# Minibinder mutations against a putative lipoprotein from Orrella dioscoreae

The target was a putative lipoprotein from Orrella dioscoreae.

Target sequence: MRRLLPTLARCLASLAVLTLAACSTTGHNFDESALGTLTPGQSTLFDAKVALGGQPADIYSQGDGTSLARWAFKVSFVTDGLYHRKEAMLLFGPDGRLIRLVDTNNILLEPWQRQKLLGTGAYN

Starting binder: GPSSEYYAAELARRFVRRLEEEDPGPEGLRERLEILEEMLNNNTFEYSPNYTEEQVRIAIELMIDYLRRRLAERQ

Folding the sequences together gives this model.
Amino acid sequence: MRRLLPTLARCLASLAVLTLAACSTTGHNFDESALGTLTPGQSTLFDAKVALGGQPADIYSQGDGTSLARWAFKVSFVTDGLYHRKEAMLLFGPDGRLIRLVDTNNILLEPWQRQKLLGTGAYN
Amino acid sequence: GPSSEYYAAELARRFVRRLEEEDPGPEGLRERLEILEEMLNNNTFEYSPNYTEEQVRIAIELMIDYLRRRLAERQ
Repeated sequence: MRRLLPTLARCLASLAVLTLAACSTTGHNFDESALGTLTPGQSTLFDAKVALGGQPADIYSQGDGTSLARWAFKVSFVTDGLYHRKEAMLLFGPDGRLIRLVDTNNILLEPWQRQKLLGTGAYN
Repeated sequence: GPSSEYYAAELARRFVRRLEEEDPGPEGLRERLEILEEMLNNNTFEYSPNYTEEQVRIAIELMIDYLRRRLAERQ
């Protein structure tokens, strides 16, 4: 009897937590401020994963041997009311080295950081 | 008619209700606090067209205050 009662309470509590947790985040958070530490022609995809502190949401292999890696994160604080999302897309050459920043959404970069990341890249 | 503070309080109450039901630990509270603070500083929040930016900024400040109080109480 004692074991059954605490077990039922824990199951109900677990179900409640499960339902709440299903609605807050999509993807993995990443440190977009670390984008400025990356250097076209030098930084690898591995370096980007370490710097940003997370895995890309997607990696797309291109027909020319390049890879397009996308980091994306979204969190909702109030359903249909308030949220934060961010996205960064980086292009890597067949040698695994960063060619350039392709796009960002909702990420603050200093102009000199953005200019650096648009670089010529060592590979096209 | 209702003020920006009234609508901001409504938004913050919805946040608090959701957060209390979820009941994340101190680390979950700190993560949300950090994101809210960054959003406010960097102006990177997104919101429903049913609210104005002023209402949302006030609401975020209320949410930050709430999280700070919750973290202080749990420590």

All structures and binding effects described here were computed, and none was tested experimentally.

## Round 1: E46N and S48F

After E46N and S48F, the predicted affinity was higher. Both loop positions kept their backbone hydrogen bonds to the target's Tyr83 and Gly81. Asn46 gave up glutamate's salt bridge to target Arg85 and its side-chain bond to Tyr83, but hydrogen-bonded to the Arg85 backbone and Asn106. Phe48 added packing against Asp80, Gly81 and Tyr83. Either could explain the gain, and both entered the parent sequence.

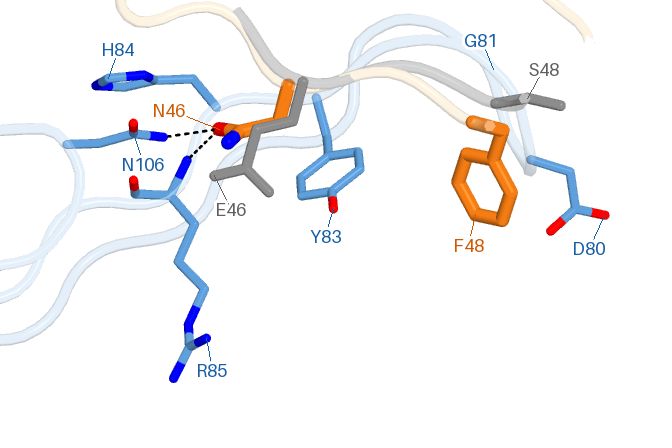
E46N and S48F near target Gly81, Tyr83, Arg85 and Asn106, with old side chains gray, new ones orange and target residues blue. These views use one predicted model apiece and draw its polar contacts as dashes; the text follows the consensus of the predictions, so the two can differ.

## Round 2: M39W

M39W probably impaired binding severely. Met39, on the binder's second helix, had rested against target Phe77 and His84. With tryptophan there was no reliable model of the complex, perhaps because the indole was too bulky. Methionine stayed.

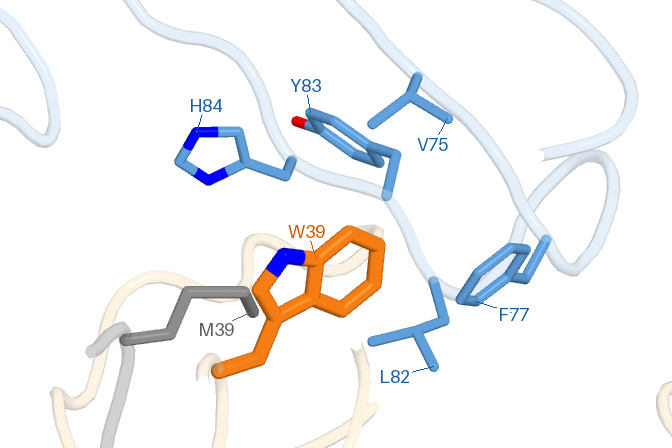
M39W beside target Phe77, Leu82 and His84.

## Round 3: F15L

Basically, F15L pushed predicted binding downward. Phe15, on the first helix, had packed against target Phe77, whereas leucine met Gly81 and Leu82 as the binder shifted. Binder Arg18 and Leu19 gained contacts, but Leu11 and Arg14 lost hold of target Val78. The aromatic ring seemed to set the helix's position, and it was retained.

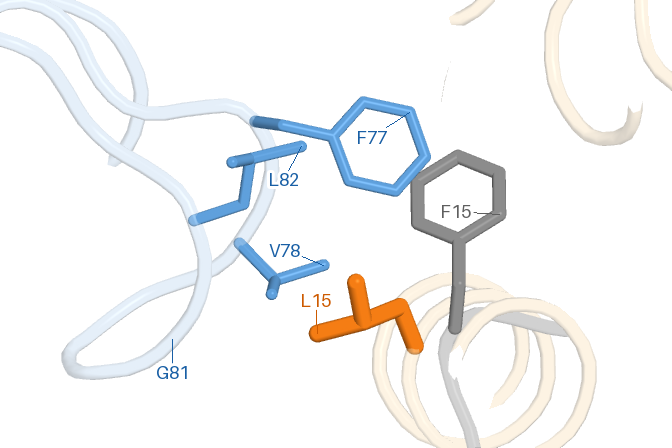
F15L near target Phe77, Gly81 and Leu82, with the old binder laid onto the new pose.

## Round 4: M39N

With M39N, the target was expected to be held more tightly. Asparagine lost methionine's contact with target Phe77, but still packed against His84 and now hydrogen-bonded to it. A short polar partner apparently suited the imidazole better than a hydrophobic one. Asn39 joined the parent sequence.

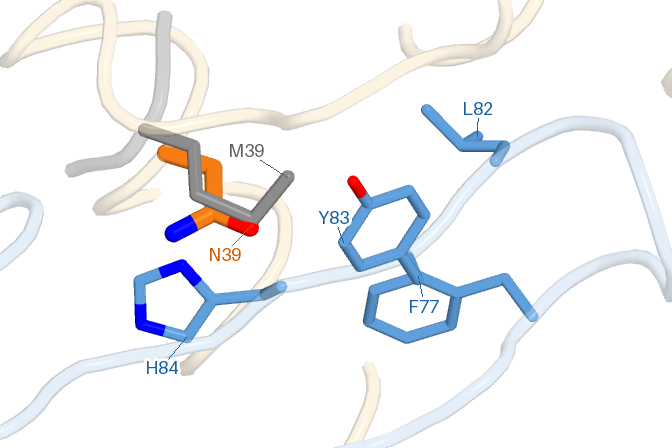
M39N beside target Phe77 and His84.

## Round 5: R70E

After R70E, the predicted affinity was far lower, and no convincing complex formed. Arg70, on the binder's third helix, had no steady target contact, so the interface offered no explanation. Reversing its charge may have disturbed the binder itself. The mutation was dropped.

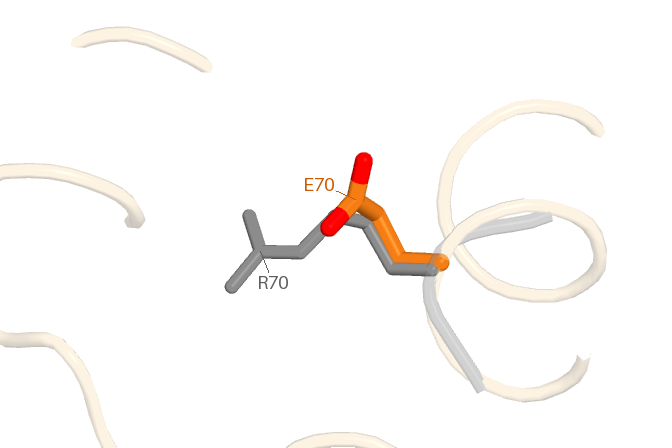
R70E overlaid on the earlier pose, with no target residue close enough to draw.

## Round 6: G25S and N39M

G25S with N39M probably impaired binding. Binder loop position 25 made no lasting target contact as either residue. Met39 regained target Phe77 but forfeited the hydrogen bond to His84. That agreed with round 4, although Ser25 may have contributed. Neither was kept.

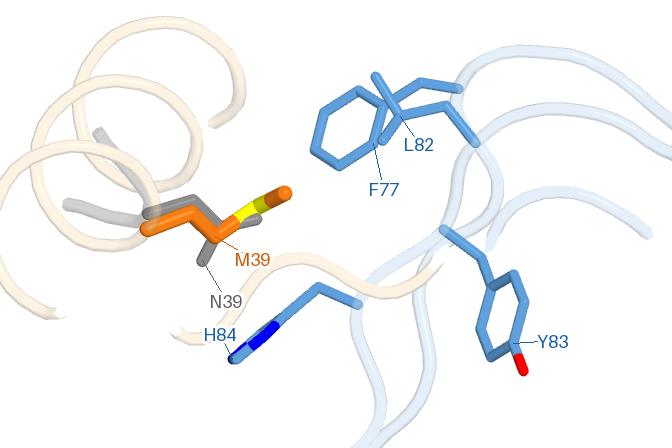
N39M beside target Phe77 and His84.

## Round 7: I35Y

I35Y pushed predicted binding sharply downward, leaving no dependable pose. Ile35, on the second helix, had nestled among target Phe73, Val75, Phe77 and His84. That largely hydrophobic patch probably could not accommodate a longer ring tipped with a hydroxyl. Isoleucine remained.

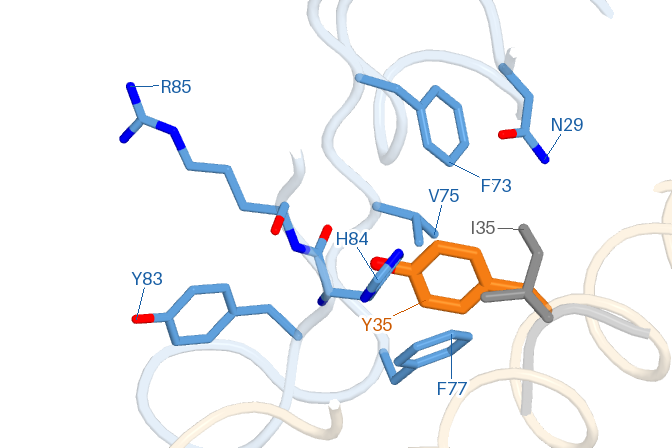
I35Y overlaid on the earlier pose, among target Phe73, Val75, Phe77 and His84.

## Round 8: Y47F

With Y47F, the modelled grip on the target was about as tight as before. Both rings only grazed target Gly81, Leu82 and Tyr83, so the hydroxyl on this loop residue seemed dispensable. The parent sequence kept tyrosine.

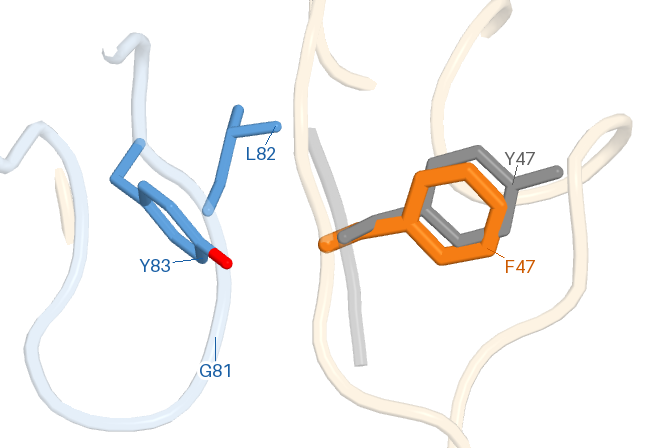
Y47F near target Gly81, Leu82 and Tyr83.

## Round 9: R14Q

After R14Q, the predicted affinity was much lower. From the first helix, Arg14 had lain against target Val78 and hydrogen-bonded to the Thr79 backbone. Shorter, neutral glutamine may have been unable to do both, and the binder found no trustworthy placement. Arginine stayed.

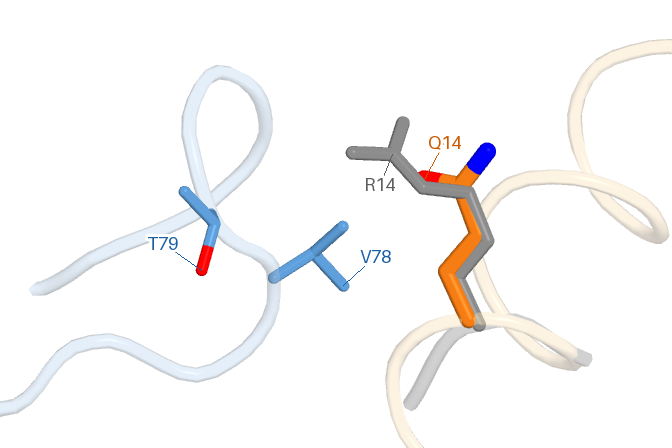
R14Q overlaid on the earlier pose, near target Val78 and Thr79.

## Round 10: N46D

N46D probably impaired binding badly, as no credible complex emerged. Asn46 had hydrogen-bonded to the target's Arg85 backbone and Asn106. Aspartate has nearly the same shape but cannot donate a side-chain hydrogen bond. Since the longer glutamate had been tolerated at the start, charge alone seemed an unlikely cause. Asn46 was retained.

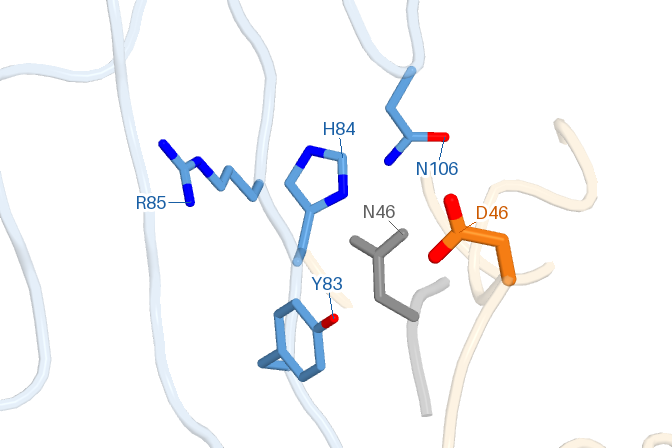
N46D overlaid on the earlier pose, near target Tyr83, Arg85 and Asn106.

## Round 11: F15G, I35V and F48L

Together, F15G, I35V and F48L drove predicted binding far down, with no well-defined pose. They shrank side chains that had covered target Phe77, the patch around Val75, and Tyr83, respectively. Glycine could also have loosened the first helix. The blame could not be divided, and all were discarded.

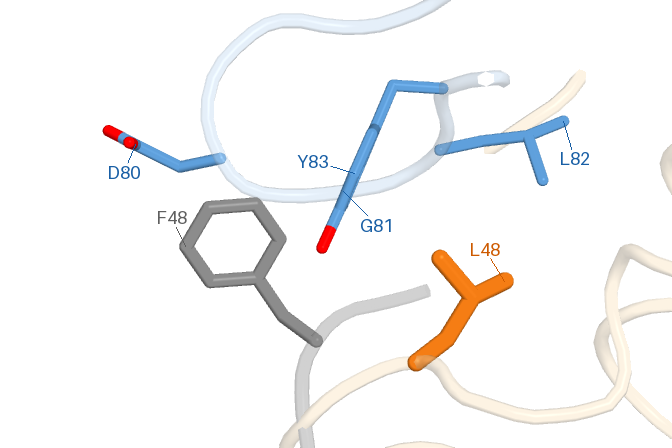
F48L overlaid on the earlier pose, near target Asp80, Gly81 and Tyr83.

## Round 12: R18M and R32G

With R18M and R32G, the target was expected to be held far more weakly. Binder Arg18 had hydrogen-bonded to target Ser76 and Thr79, while binder Arg32 had bonded to Ser24 and leaned on Phe77. Neither replacement could supply those polar contacts, which may explain why the complex became uncertain. Both were rejected.

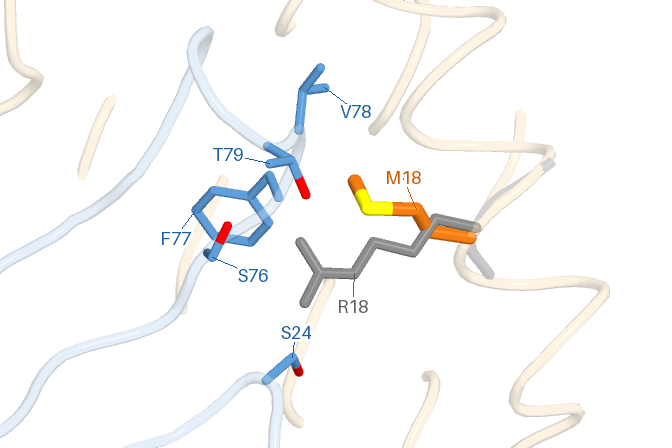
R18M overlaid on the earlier pose, near target Ser24, Ser76 and Thr79.

## Round 13: F45L

After F45L, the predicted affinity was far lower, and the binder had no settled position. Phe45 had only brushed target Leu82 and Tyr83, too little to explain the loss. Its ring may instead have braced the binder's loop, so it stayed.

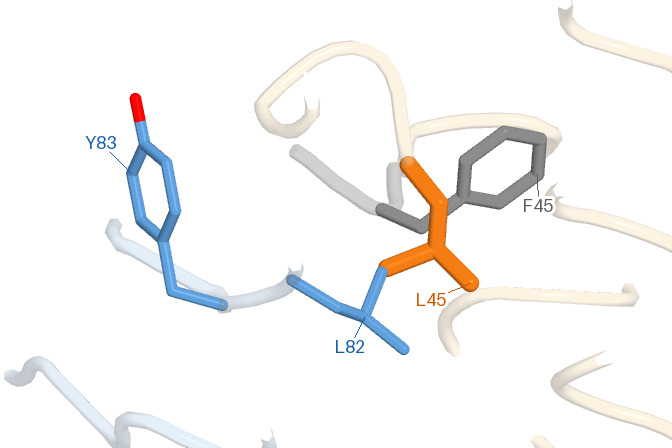
F45L overlaid on the earlier pose, near target Leu82 and Tyr83.

## Round 14: R32Q and Y47G

R32Q with Y47G probably weakened binding greatly, yielding no reliable complex. Glutamine may have fallen short of target Ser24 and Phe77, which binder Arg32 had reached. Glycine removed the ring that Y47F had preserved and could have slackened the loop. Either might have been responsible, and neither was adopted.

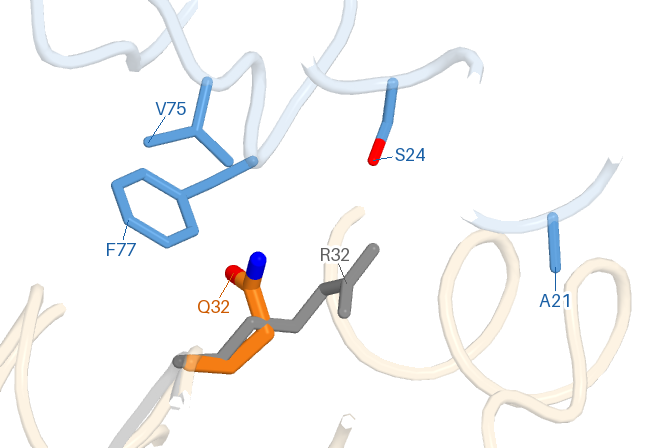
R32Q overlaid on the earlier pose, near target Ser24 and Phe77.

## Round 15: R18E, E21A and N50K

Basically, R18E, E21A and N50K pushed predicted binding upward. Glu18 gave up arginine's contacts with target Ser24 and Ser76, but packed against Val78 and Thr79 and hydrogen-bonded to both the backbone and side chain of Thr79. Binder position 21 still had no steady contact, and Lys50 just skimmed target Asp80. Glu18 was the most visible change, though its effect was not isolated. All three entered the parent sequence.

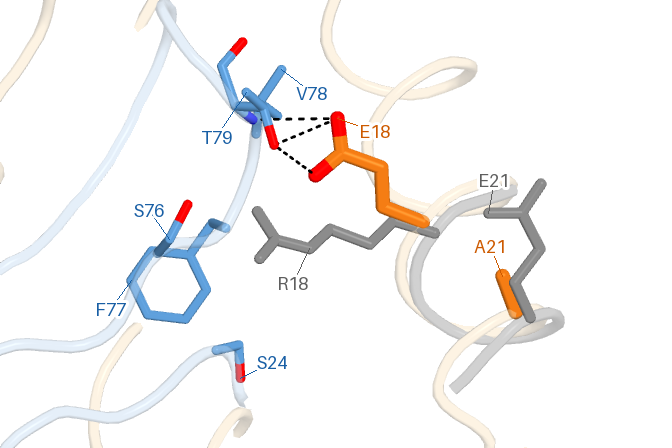
R18E and E21A, with target Ser24, Ser76, Val78 and Thr79.

## Round 16: E22V, N39F and M63W

With E22V, N39F and M63W, the modelled hold on the target was much weaker. Binder Val22 traded a hydrogen bond to target Ser24 for packing on target Ala21, and Phe39 touched His84 without bonding to it. Trp63, on the third helix, added Val78 to methionine's contacts with Phe77 and Leu82. Meanwhile, binder Thr44 lost its backbone bonds to target His84 and Asn106. The added packing apparently did not repay the lost hydrogen bonds, and the set was dropped.

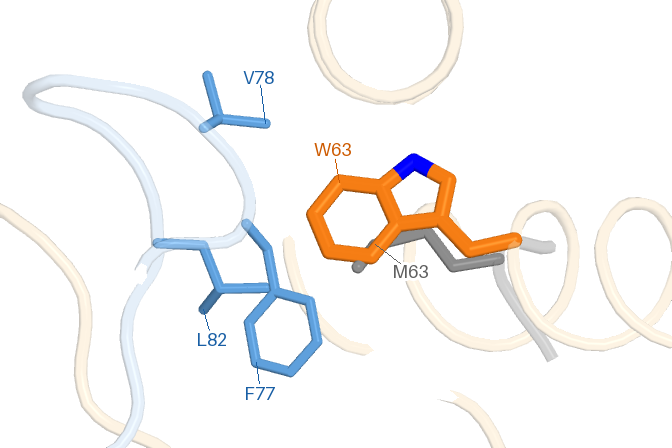
M63W beside target Phe77, Val78 and Leu82.

## Round 17: E18W and E22K

After E18W and E22K, the predicted affinity fell steeply and no convincing pose remained. These first-helix glutamates had accepted hydrogen bonds from target Thr79 and Ser24, a role neither tryptophan nor lysine could fill. The two effects could not be separated, and both glutamates stayed.

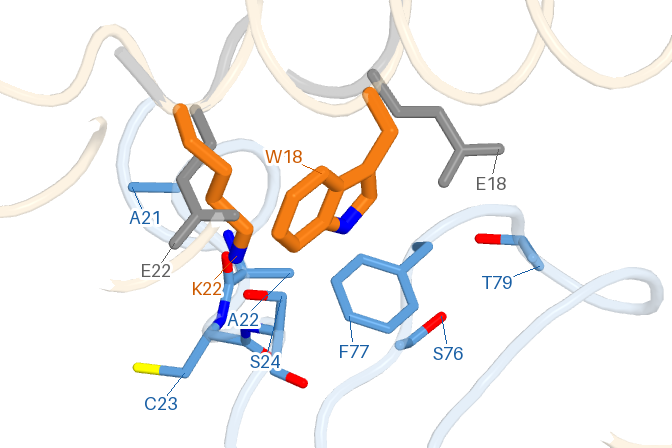
E18W and E22K overlaid on the earlier pose, near target Ser24 and Thr79.

## Round 18: E22Q

E22Q probably made little difference to binding. Glutamine lost the hydrogen bond to target Ser24 and only grazed that residue, suggesting that this bond mattered little. The parent sequence was unchanged.

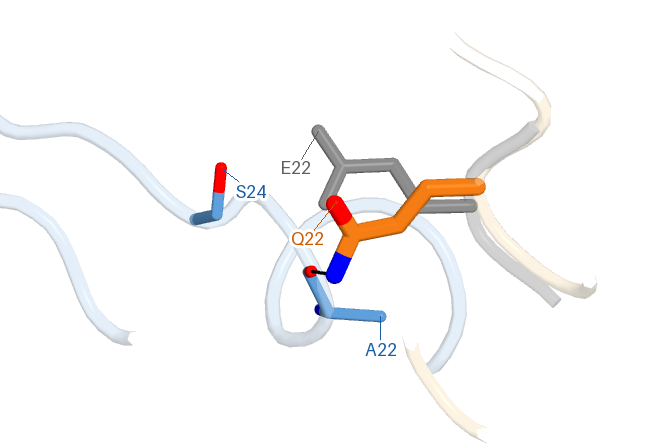
E22Q near target Ala22 and Ser24.

## The resulting design

The best design came from round 15 and carried R18E, E21A, M39N, E46N, S48F and N50K. It was predicted to bind far better than the starting binder, with a confidently modelled interface.

Final binder: GPSSEYYAAELARRFVRELEAEDPGPEGLRERLEILEENLNNNTFNYFPKYTEEQVRIAIELMIDYLRRRLAERQ

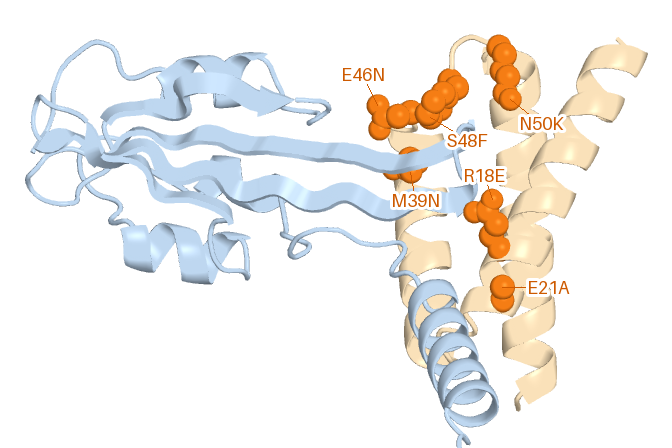
The final complex, with the target pale blue, the binder pale orange and side chains that differ from the start as orange spheres.

## What this target wants from a binder

The predictions favored hydrophobic cover over target Phe77 and its neighbors, supplied by binder Phe15, Ile35, Leu36 and Met63, with Ile60 on target Leu82. Around that patch they favored well-placed hydrogen bonds: binder Arg14 and Glu18 to target Thr79, and the small amide of binder Asn39 to His84. The binder's loop ran along the target strand from Gly81 to Arg85, making backbone bonds through Thr44, Asn46 and Phe48. It fared best with asparagine at 46 and phenylalanine at 48, which were introduced together.

The models argued against large aromatics at binder positions 35 and 39, leucine at 15, glutamine at 14 and aspartate at 46. They also favored keeping Phe45 and Arg70, despite little or no target contact, and less certainly Arg32, which was only changed alongside other residues. The hydroxyl of binder Tyr47 and the charge of Glu22 appeared optional.